The starting design is a 63-residue minibinder of two helices, and it sits with one flank of each helix against a largely helical target, a DUF3347 domain-containing protein from Flavobacterium. Both sequences are given here, the target first.

Target sequence: MKFLYTLSFSILSLTLTAQTTEDNSSKKAVEESTYEKDFEQLKELHIAYENSEDRVKHLKLMDDFYDKIKELRKMRDAIGNDVNATLEWIKNNLDKTQFTSYEEAKKEWDNIQTVGMTSFMKNQEYFNFMQKCLLKYGPDILRKVMEEAIPNPYTDF

Starting design: MRISKRWYELLEEILRLAKKAEKLDPDDDPEEIREIEAQIALLWYKFPNTPFDSKRKEKEEEE

Predicted starting complex, target first:
């Protein structure tokens, strides 16, 4: 299903056009920010994102969903990093879960995706700034920000 | 807490795609740029909640 990348694509494309001009007729002092300023801004946005309503709801829904998978380790061993295989595994292993039916698991899974997309769309300032920092400084700034922020306990789904 | 390898691999892929898009001319390759940006957006959407290994994995191993 491709609906997610269509919506995200439009939003991210708009923000990436900020550095358009190949015209360097004059350099700018107005756009340069220091690593220290960007680090603090990224940390502020990260904390706001993790506390935002739809993010918290999304995390709660995921926690409740995975709590119903009694043999979660077996699922993780079978599907590895392919989260899109989650529903198929549940379909074939329903007796290893607390779901009453595959249809219930699918309904909960689809709701998770909807809330997750809503959270992503509402927090585009954070994701756009994260990408800018990644391009400007590499991955290390993101790692350091997240090491200083309080970790979210629901990280491995 | 340890940074997961998956987290770092996803960031490296996002960076690779972003640099690829920067080298393209938007007048010549607008469709390729849009495709790359869509790929980047999907990676951000799939981005793990945090770089750290999960406490849920630790709970499962305890049993």
């Amino acid at each position: 299903m491709k609906f997610l990348y269509t919506l995200s694509f439009s939003i991210l494309s708009l923000t990436l056009t900020a550095q358009t001009t190949e015209d360097n007729s004059s350099k700018k002092a107005v756009e340069e920010s220091t690593y220290e300023k960007d680090f603090e801004q990224l940390k502020e946005l990260h904390i706001a994102y993790e506390n935002s309503e739809d993010r918290v709801k999304h995390l709660k829904l995921m926690d409740d969903f995975y709590d119903k998978i009694k043999e979660l380790r077996k699922m993780r061993d079978a599907i590895g990093n392919d989260v899109n295989a989650t529903l198929e595994w549940i379909k074939n292993n329903l007796d290893k879960t607390q779901f009453t039916s595959y249809e219930e698991a699918k309904k909960e899974w689809d709701n998770i995706q909807t809330v997750g997309m809503t959270s992503f769309m509402k927090n585009q300032e954070y994701f756009n700034f994260m990408q800018k920092c990644l391009l400007k400084y590499g991955p290390d700034i993101l790692r350091k920000v997240m090491e200083e922020a309080i970790p979210n306990p629901y990280t491995d789904f | 807490m340890r940074i997961s390898k998956r987290w770092y691999e996803l960031l490296e892929e996002i960076l690779r795609l972003a640099k690829k898009a920067e080298k393209l001319d938007p007048d010549d390759d607008p469709e390729e740029i849009r495709e790359i940006e869509a790929q980047i957006a999907l990676l951000w959407y799939k981005f793990p909640n945090t770089p750290f290994d999960s406490k849920r994995k630790e709970k499962e191993e305890e049993e």

In the binder's first helix, W7, L11, I14, L15 and A18 line up along a greasy strip of the target that includes L134, L135, P139 and L142. In the second, W44 and Y45 sit around the target's F120, and R56 pairs its charge with the target's D63. Everything below, poses and outcomes alike, is computed from predicted structures judged at the interface; nothing has been measured.

The first candidate combines L42I, in the second helix, with E61A near the C-terminus. In the template, L42 packs against the target's L4, while E61 only grazes R73. It is L42I + E61A that is being evaluated, and the resulting binder is predicted to be about as tight as the template, which stays as it was. I42 still packs on L4 and A61 still grazes R73, though W7 loses L142 as the pose shifts. Leucine and isoleucine are similar in size and greasiness, which probably explains the small effect.

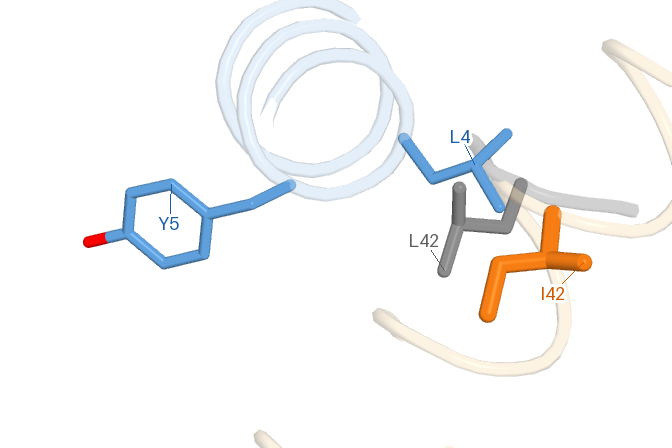
Close-up of L42I near the target's L4 and Y5, with the old side chain in gray, the new one in orange and the target's residues in blue. Only one of the repeated predictions is pictured each time, with dashes for its possible hydrogen bonds; the text counts only contacts that most of the models share.

Next come W7F, E12S and E22K, all in the first helix. W7 packs on the target's L142, R143 and M146; E12 and E22 lightly touch P139 and L135. Here's my read on W7F + E12S + E22K: probably a loss in predicted affinity, so the template stands. The model does not settle on a placement for this variant, so no new contacts can be read. Phenylalanine offers less surface than tryptophan, a plausible contributor, but the three substitutions cannot be separated.

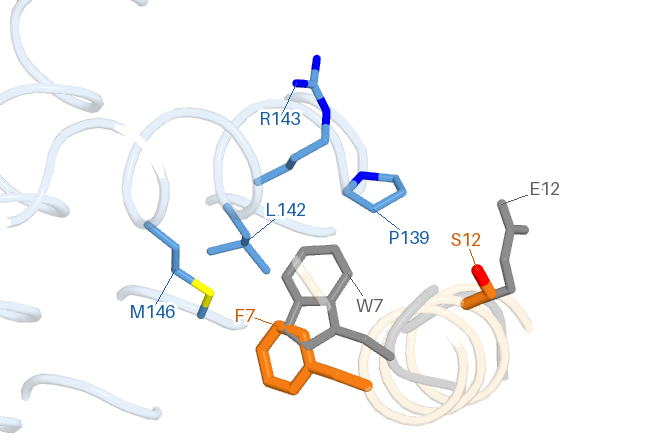
Close-up of W7F and E12S beside the target's P139, L142, R143 and M146.

The third candidate pairs L15N with E61D. L15 packs on the target's L134 and L135, and E61 again merely grazes R73. Here's the takeaway for L15N + E61D: predicted binding deteriorates, and neither substitution is kept. The variant's pose is too uncertain to give contacts. A polar amide facing two leucines is a likely liability.

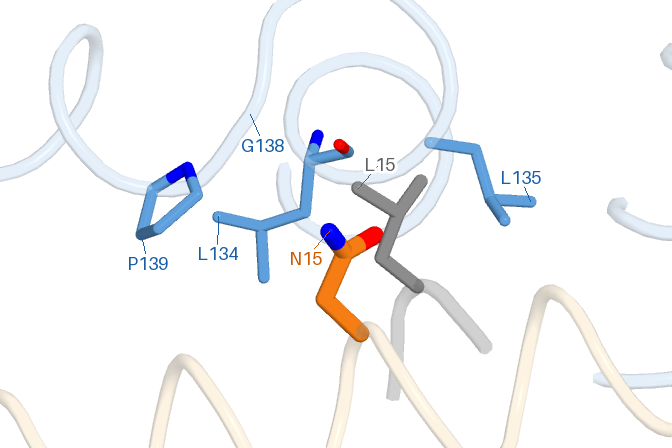
Close-up of L15N near the target's L134, L135, G138 and P139.

R6Y, in the first helix, is then tried with D53F, in the second. R6 packs on the target's N81, and D53 has no steady partner. With R6Y + D53F in place, the binder is predicted to associate much more readily with the target than the template does, and both substitutions carry forward. Y6 still packs on N81, while F53 now packs on P153 and T155. The pose shifts too, bringing P48 onto F127 and F52 onto R143. The new aromatic surface at position 53 may well help, but the pair was never split.

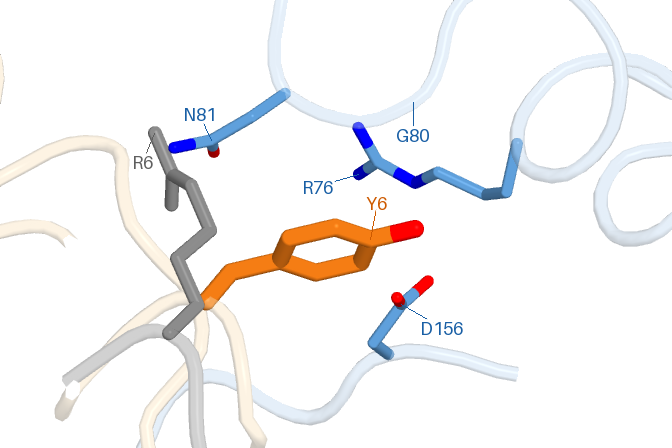
Close-up of R6Y around the target's R76, G80, N81 and D156.

On this new template, L11Y, F52L and R56Q are made together. L11 packs on the target's L134, P139 and L142. F52 packs on R143, M146, E147 and I150, and shares a backbone-to-backbone hydrogen bond with Y154. R56 now lies close to R73, a like charge. It is L11Y + F52L + R56Q that is being evaluated, and the resulting binder is predicted to be far looser than the template, which is retained. No reliable pose emerges. Losing the aromatic ring at position 52 is one possible cause among three.

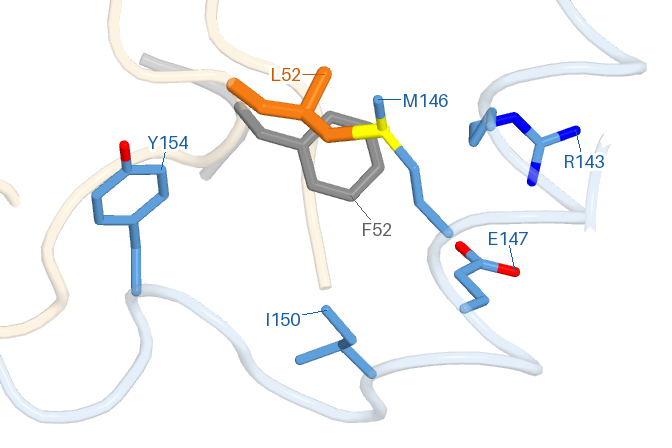
Close-up of F52L with the target's R143, M146, E147, I150 and Y154.

E37V, Y45N and S54N follow, all in the second helix. E37 packs on the target's L12; Y45 packs on M117 and F120 and hydrogen-bonds to the backbone of Q113; S54 has no steady contact. Here's my read on E37V + Y45N + S54N: probably a large loss in predicted affinity, with nothing carried forward. The variant's placement is unclear. Asparagine has no ring to set against F120, which may account for part of the damage.

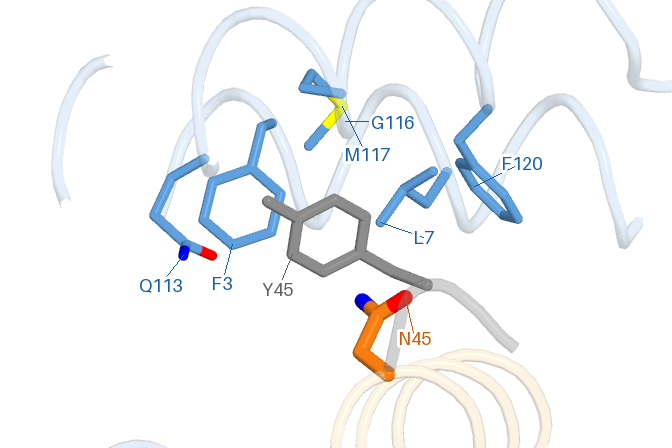
Close-up of Y45N, laid onto the earlier design's pose, near the target's F3, L7, Q113, G116, M117 and F120.

The following candidate joins F47E to T50I. F47 packs on the target's M130 and M146, while T50 just reaches Y154. Here's the takeaway for F47E + T50I: predicted binding deteriorates sharply, and the template is unchanged. Again the pose cannot be trusted for contacts. Putting a negative charge between two methionines is the likelier problem, though T50I was not tested alone.

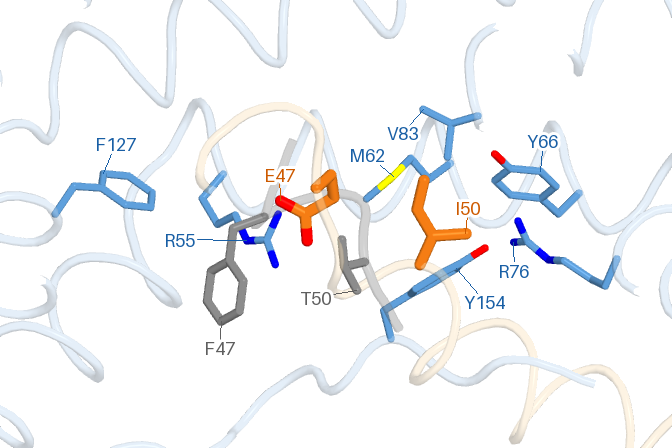
Close-up of F47E and T50I, laid onto the earlier design's pose, with the target's R55, M62, Y66, R76, V83, F127 and Y154.

W44V is now paired with S54L. W44 packs on the target's F120, F127, M130, Q131 and L134 and hydrogen-bonds to Q131; S54 touches nothing steadily. With W44V + S54L, the binder is predicted to associate far less readily than the template, so both are dropped. No dependable pose is available. Valine is much shorter than tryptophan and cannot form the side-chain hydrogen bond, a reasonable explanation for at least some of the loss.

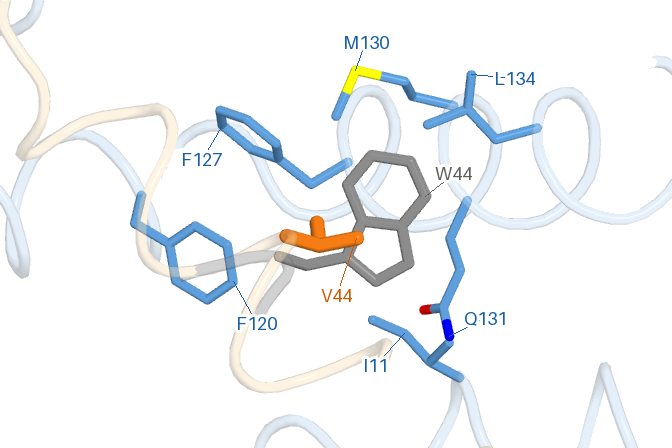
Close-up of W44V among the target's I11, F120, F127, M130, Q131 and L134.

D27T, in the loop between the helices, is joined by K46E and E62Q. Only K46 comes near the target, lightly touching N84. It is D27T + K46E + E62Q that is being evaluated, and the resulting binder is predicted to be tighter than the template; all three substitutions are carried forward. E46 grazes N81 and V83 instead, and the other two positions remain without contacts. As the pose shifts, Y45 gains a hydrogen bond to Q113 and packs on G116. These modest changes do not firmly explain the result.

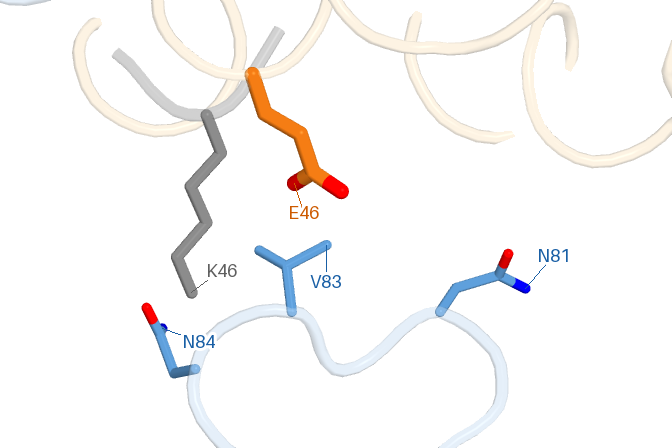
Close-up of K46E near the target's N81, V83 and N84.

E37Q, A41M and F53V are the next set. In the current template E37 has no steady contact, A41 brushes I11 and F120, and F53 brushes I150. Here's my read on E37Q + A41M + F53V: probably a large loss in predicted affinity, leaving the template in place. M41 packs on S10, V53 grazes R76, Q37 stays without a partner, and N49 trades its hydrogen bond to R55 for one to H58. Valine gives up the aromatic surface at position 53, which may matter, but the contacts single out no culprit.

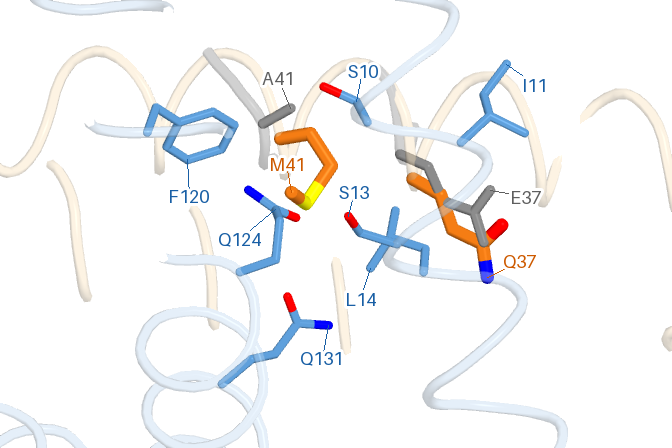
Close-up of A41M and E37Q with the target's S10, I11, S13, L14, F120, Q124 and Q131.

Position 41 is revisited with A41S, alongside E46Q. A41 still brushes I11 and F120, and E46 brushes N81 and V83. Here's the takeaway for A41S + E46Q: predicted binding deteriorates, and the template holds. S41 packs on S8, while Q46 loses its light touches. Removing the charge at position 46 could contribute, yet the contacts are too slight to settle it.

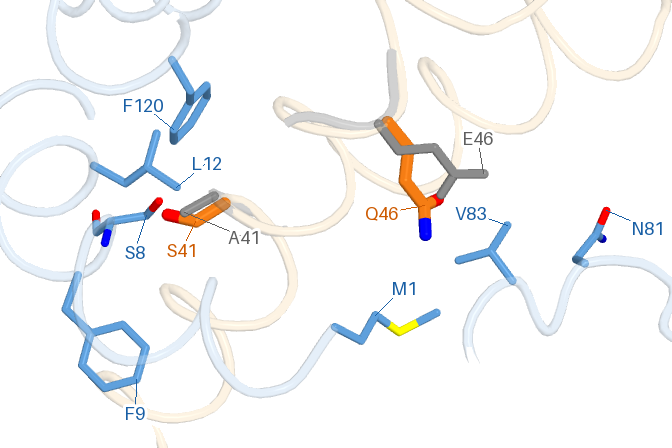
Close-up of A41S and E46Q near the target's M1, S8, F9, L12, N81, V83 and F120.

W44K and E63Q come together next. W44 has the broad contacts described earlier, including its hydrogen bond to Q131; E63 has none. With W44K + E63Q, the binder is predicted to associate more readily than the template, and both substitutions carry forward. K44 keeps F120, F127 and the hydrogen bond to Q131, but gives up M130 and L134. Elsewhere R2 and I3 reach F157 and I3 also reaches M146, while L11 and L15 leave L134 and Y45 loses its bond to Q113's backbone. Lysine's long chain plausibly preserves the key reach; the source of the gain itself is unclear.

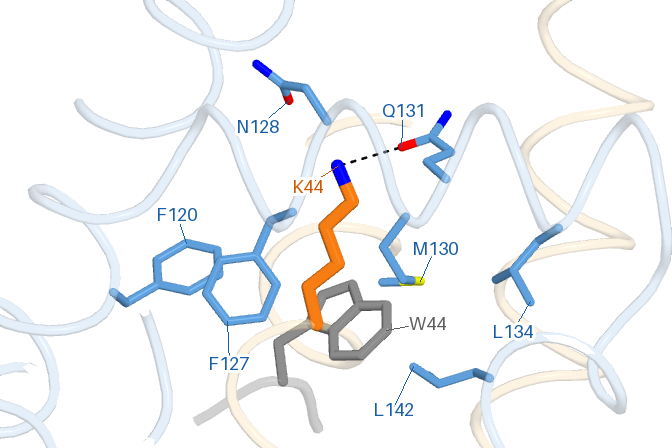
Close-up of W44K with the target's F120, F127, N128, M130, Q131, L134 and L142.

The new lysine is then replaced in K44N, together with L10T. K44 packs on F120, F127 and Q131 and hydrogen-bonds to Q131; L10 packs on the target's F3. It is L10T + K44N that is being evaluated, and the resulting binder is predicted to be far looser than the template, which is kept. The variant's pose is not settled. Both replacements are shorter and offer less greasy surface, a likely handicap.

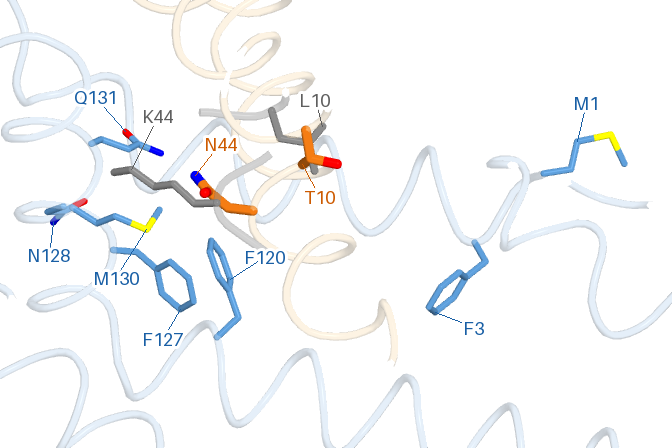
Close-up of K44N and L10T around the target's M1, F3, F120, F127, N128, M130 and Q131.

K44S comes with K19V and N49L. K44's contacts are as before, K19 grazes L135, and N49 hydrogen-bonds to R55. Here's my read on K19V + K44S + N49L: probably a large loss in predicted affinity, and none of the three is kept. No trustworthy contacts can be read. Leucine's side chain cannot hydrogen-bond to R55, and serine is short, so either could be involved.

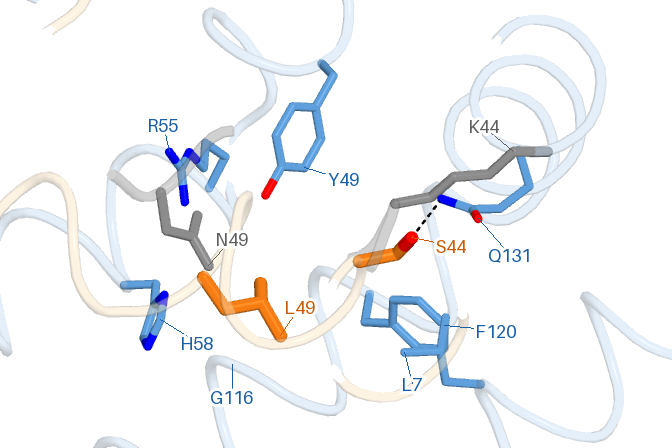
Close-up of K44S and N49L near the target's L7, Y49, R55, H58, G116, F120 and Q131.

E37S, N49A and F52L are combined next. E37 now packs on T20 and hydrogen-bonds to N24, N49 hydrogen-bonds to R55, and F52 packs on L59, M62, D63, Y66 and Y154. Here's the takeaway for E37S + N49A + F52L: predicted binding deteriorates sharply, so the template is untouched. S37 and L52 have no steady contacts, and A49 only grazes M62. F47 also leaves F127 and M130, and P51 leaves T155. Smaller side chains at all three sites probably give up too much surface and polar pairing.

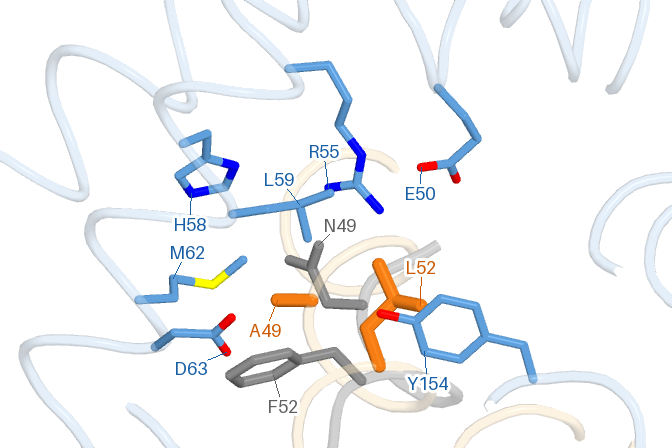
Close-up of F52L and N49A with the target's E50, R55, H58, L59, M62, D63 and Y154.

R2K and E9K, near the N-terminus, are tried with R56Y. R2 packs on D156 and F157, with a salt bridge to D156 and a hydrogen bond to its backbone. E9 packs on M1, and R56 packs on Y66 and forms salt bridges with D63 and D67. With R2K + E9K + R56Y, the binder is predicted to associate far less readily than the template, which remains. K2 just grazes F157, K9 has no steady partner, and Y56 packs on Y66 and L72. New contacts appear elsewhere, including E60 on R73, but W7 leaves R143. Tyrosine cannot replace arginine's positive charge beside two aspartates, a probable part of the cost.

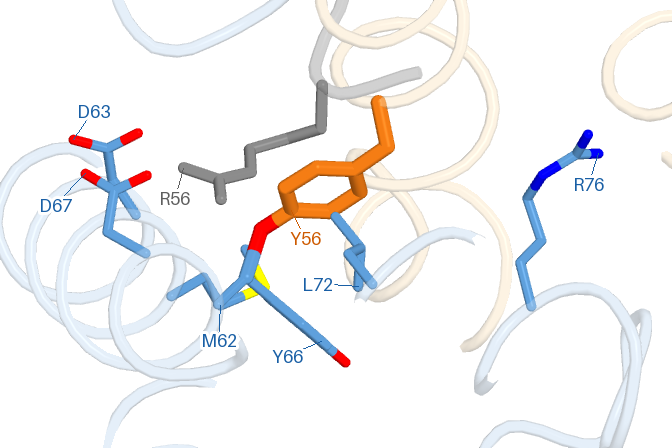
Close-up of R56Y with the target's M62, D63, Y66, D67, L72 and R76.

The last candidate brings together L15S, E46R and F52M. L15 packs on L135, E46 grazes F3, and F52 has the same broad contacts as before. It is L15S + E46R + F52M that is being evaluated, and the resulting binder is predicted to be far looser than the template. S15 packs on L134 and hydrogen-bonds to its backbone, R46 grazes N81, and M52 has no steady contact. L11 regains L134, but I3 leaves F157 and Y8 loses a hydrogen bond to R143. Methionine is greasy but not aromatic, which may be why it does not stand in for F52.

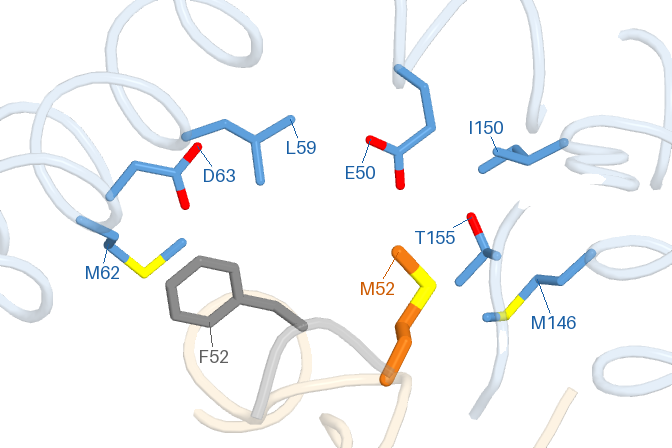
Close-up of F52M near the target's E50, L59, M62, D63, M146, I150 and T155.

The best design overall is therefore the template that entered the final round, carrying R6Y, D27T, W44K, K46E, D53F, E62Q and E63Q. It is predicted to bind far better than the starting design.

Final design: MRISKYWYELLEEILRLAKKAEKLDPTDDPEEIREIEAQIALLKYEFPNTPFFSKRKEKEEQQ

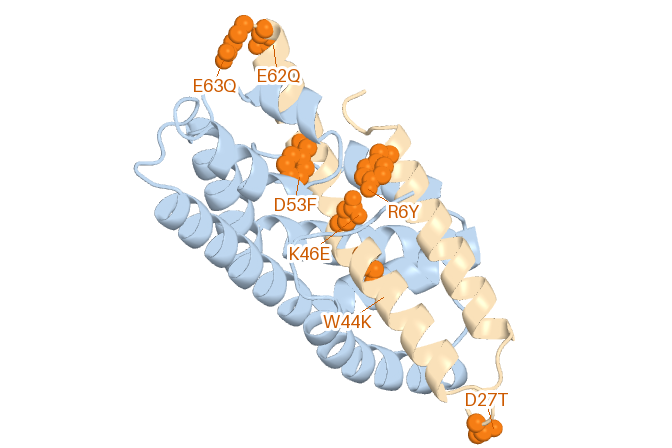
The whole final complex, with the target in pale blue, the binder in pale orange and the side chains that differ from the start shown as orange spheres.

For this target, the predictions favor a greasy first helix: W7, L11, I14 and L15 against the strip from L134 to M146, with L10 on F3. Polar replacements at position 15 fared poorly each time, though always in company. In the second helix, they favor phenylalanine at position 52, where leucine and methionine both came with large predicted losses, and at 47 and 53. Position 44 appears to want a long side chain that can pack on F120 and F127 and hydrogen-bond to Q131: tryptophan and lysine serve, while valine, asparagine and serine came with large losses. Y45 is best left aromatic beside F120.

Charge matters at the edges. The predictions favor arginine at position 56 facing D63 and D67, arginine at position 2 facing D156, and asparagine at 49 for its hydrogen bond to R55. E37 and A41 are also safer unchanged, although the contacts do not fully say why. What to avoid is shortening the side chains that reach into the aromatic patches, placing charge or amides against the leucines and methionines, and removing the arginines that meet acidic residues. Because nearly every substitution was tested in company, these are leanings, most in need of single-substitution checks.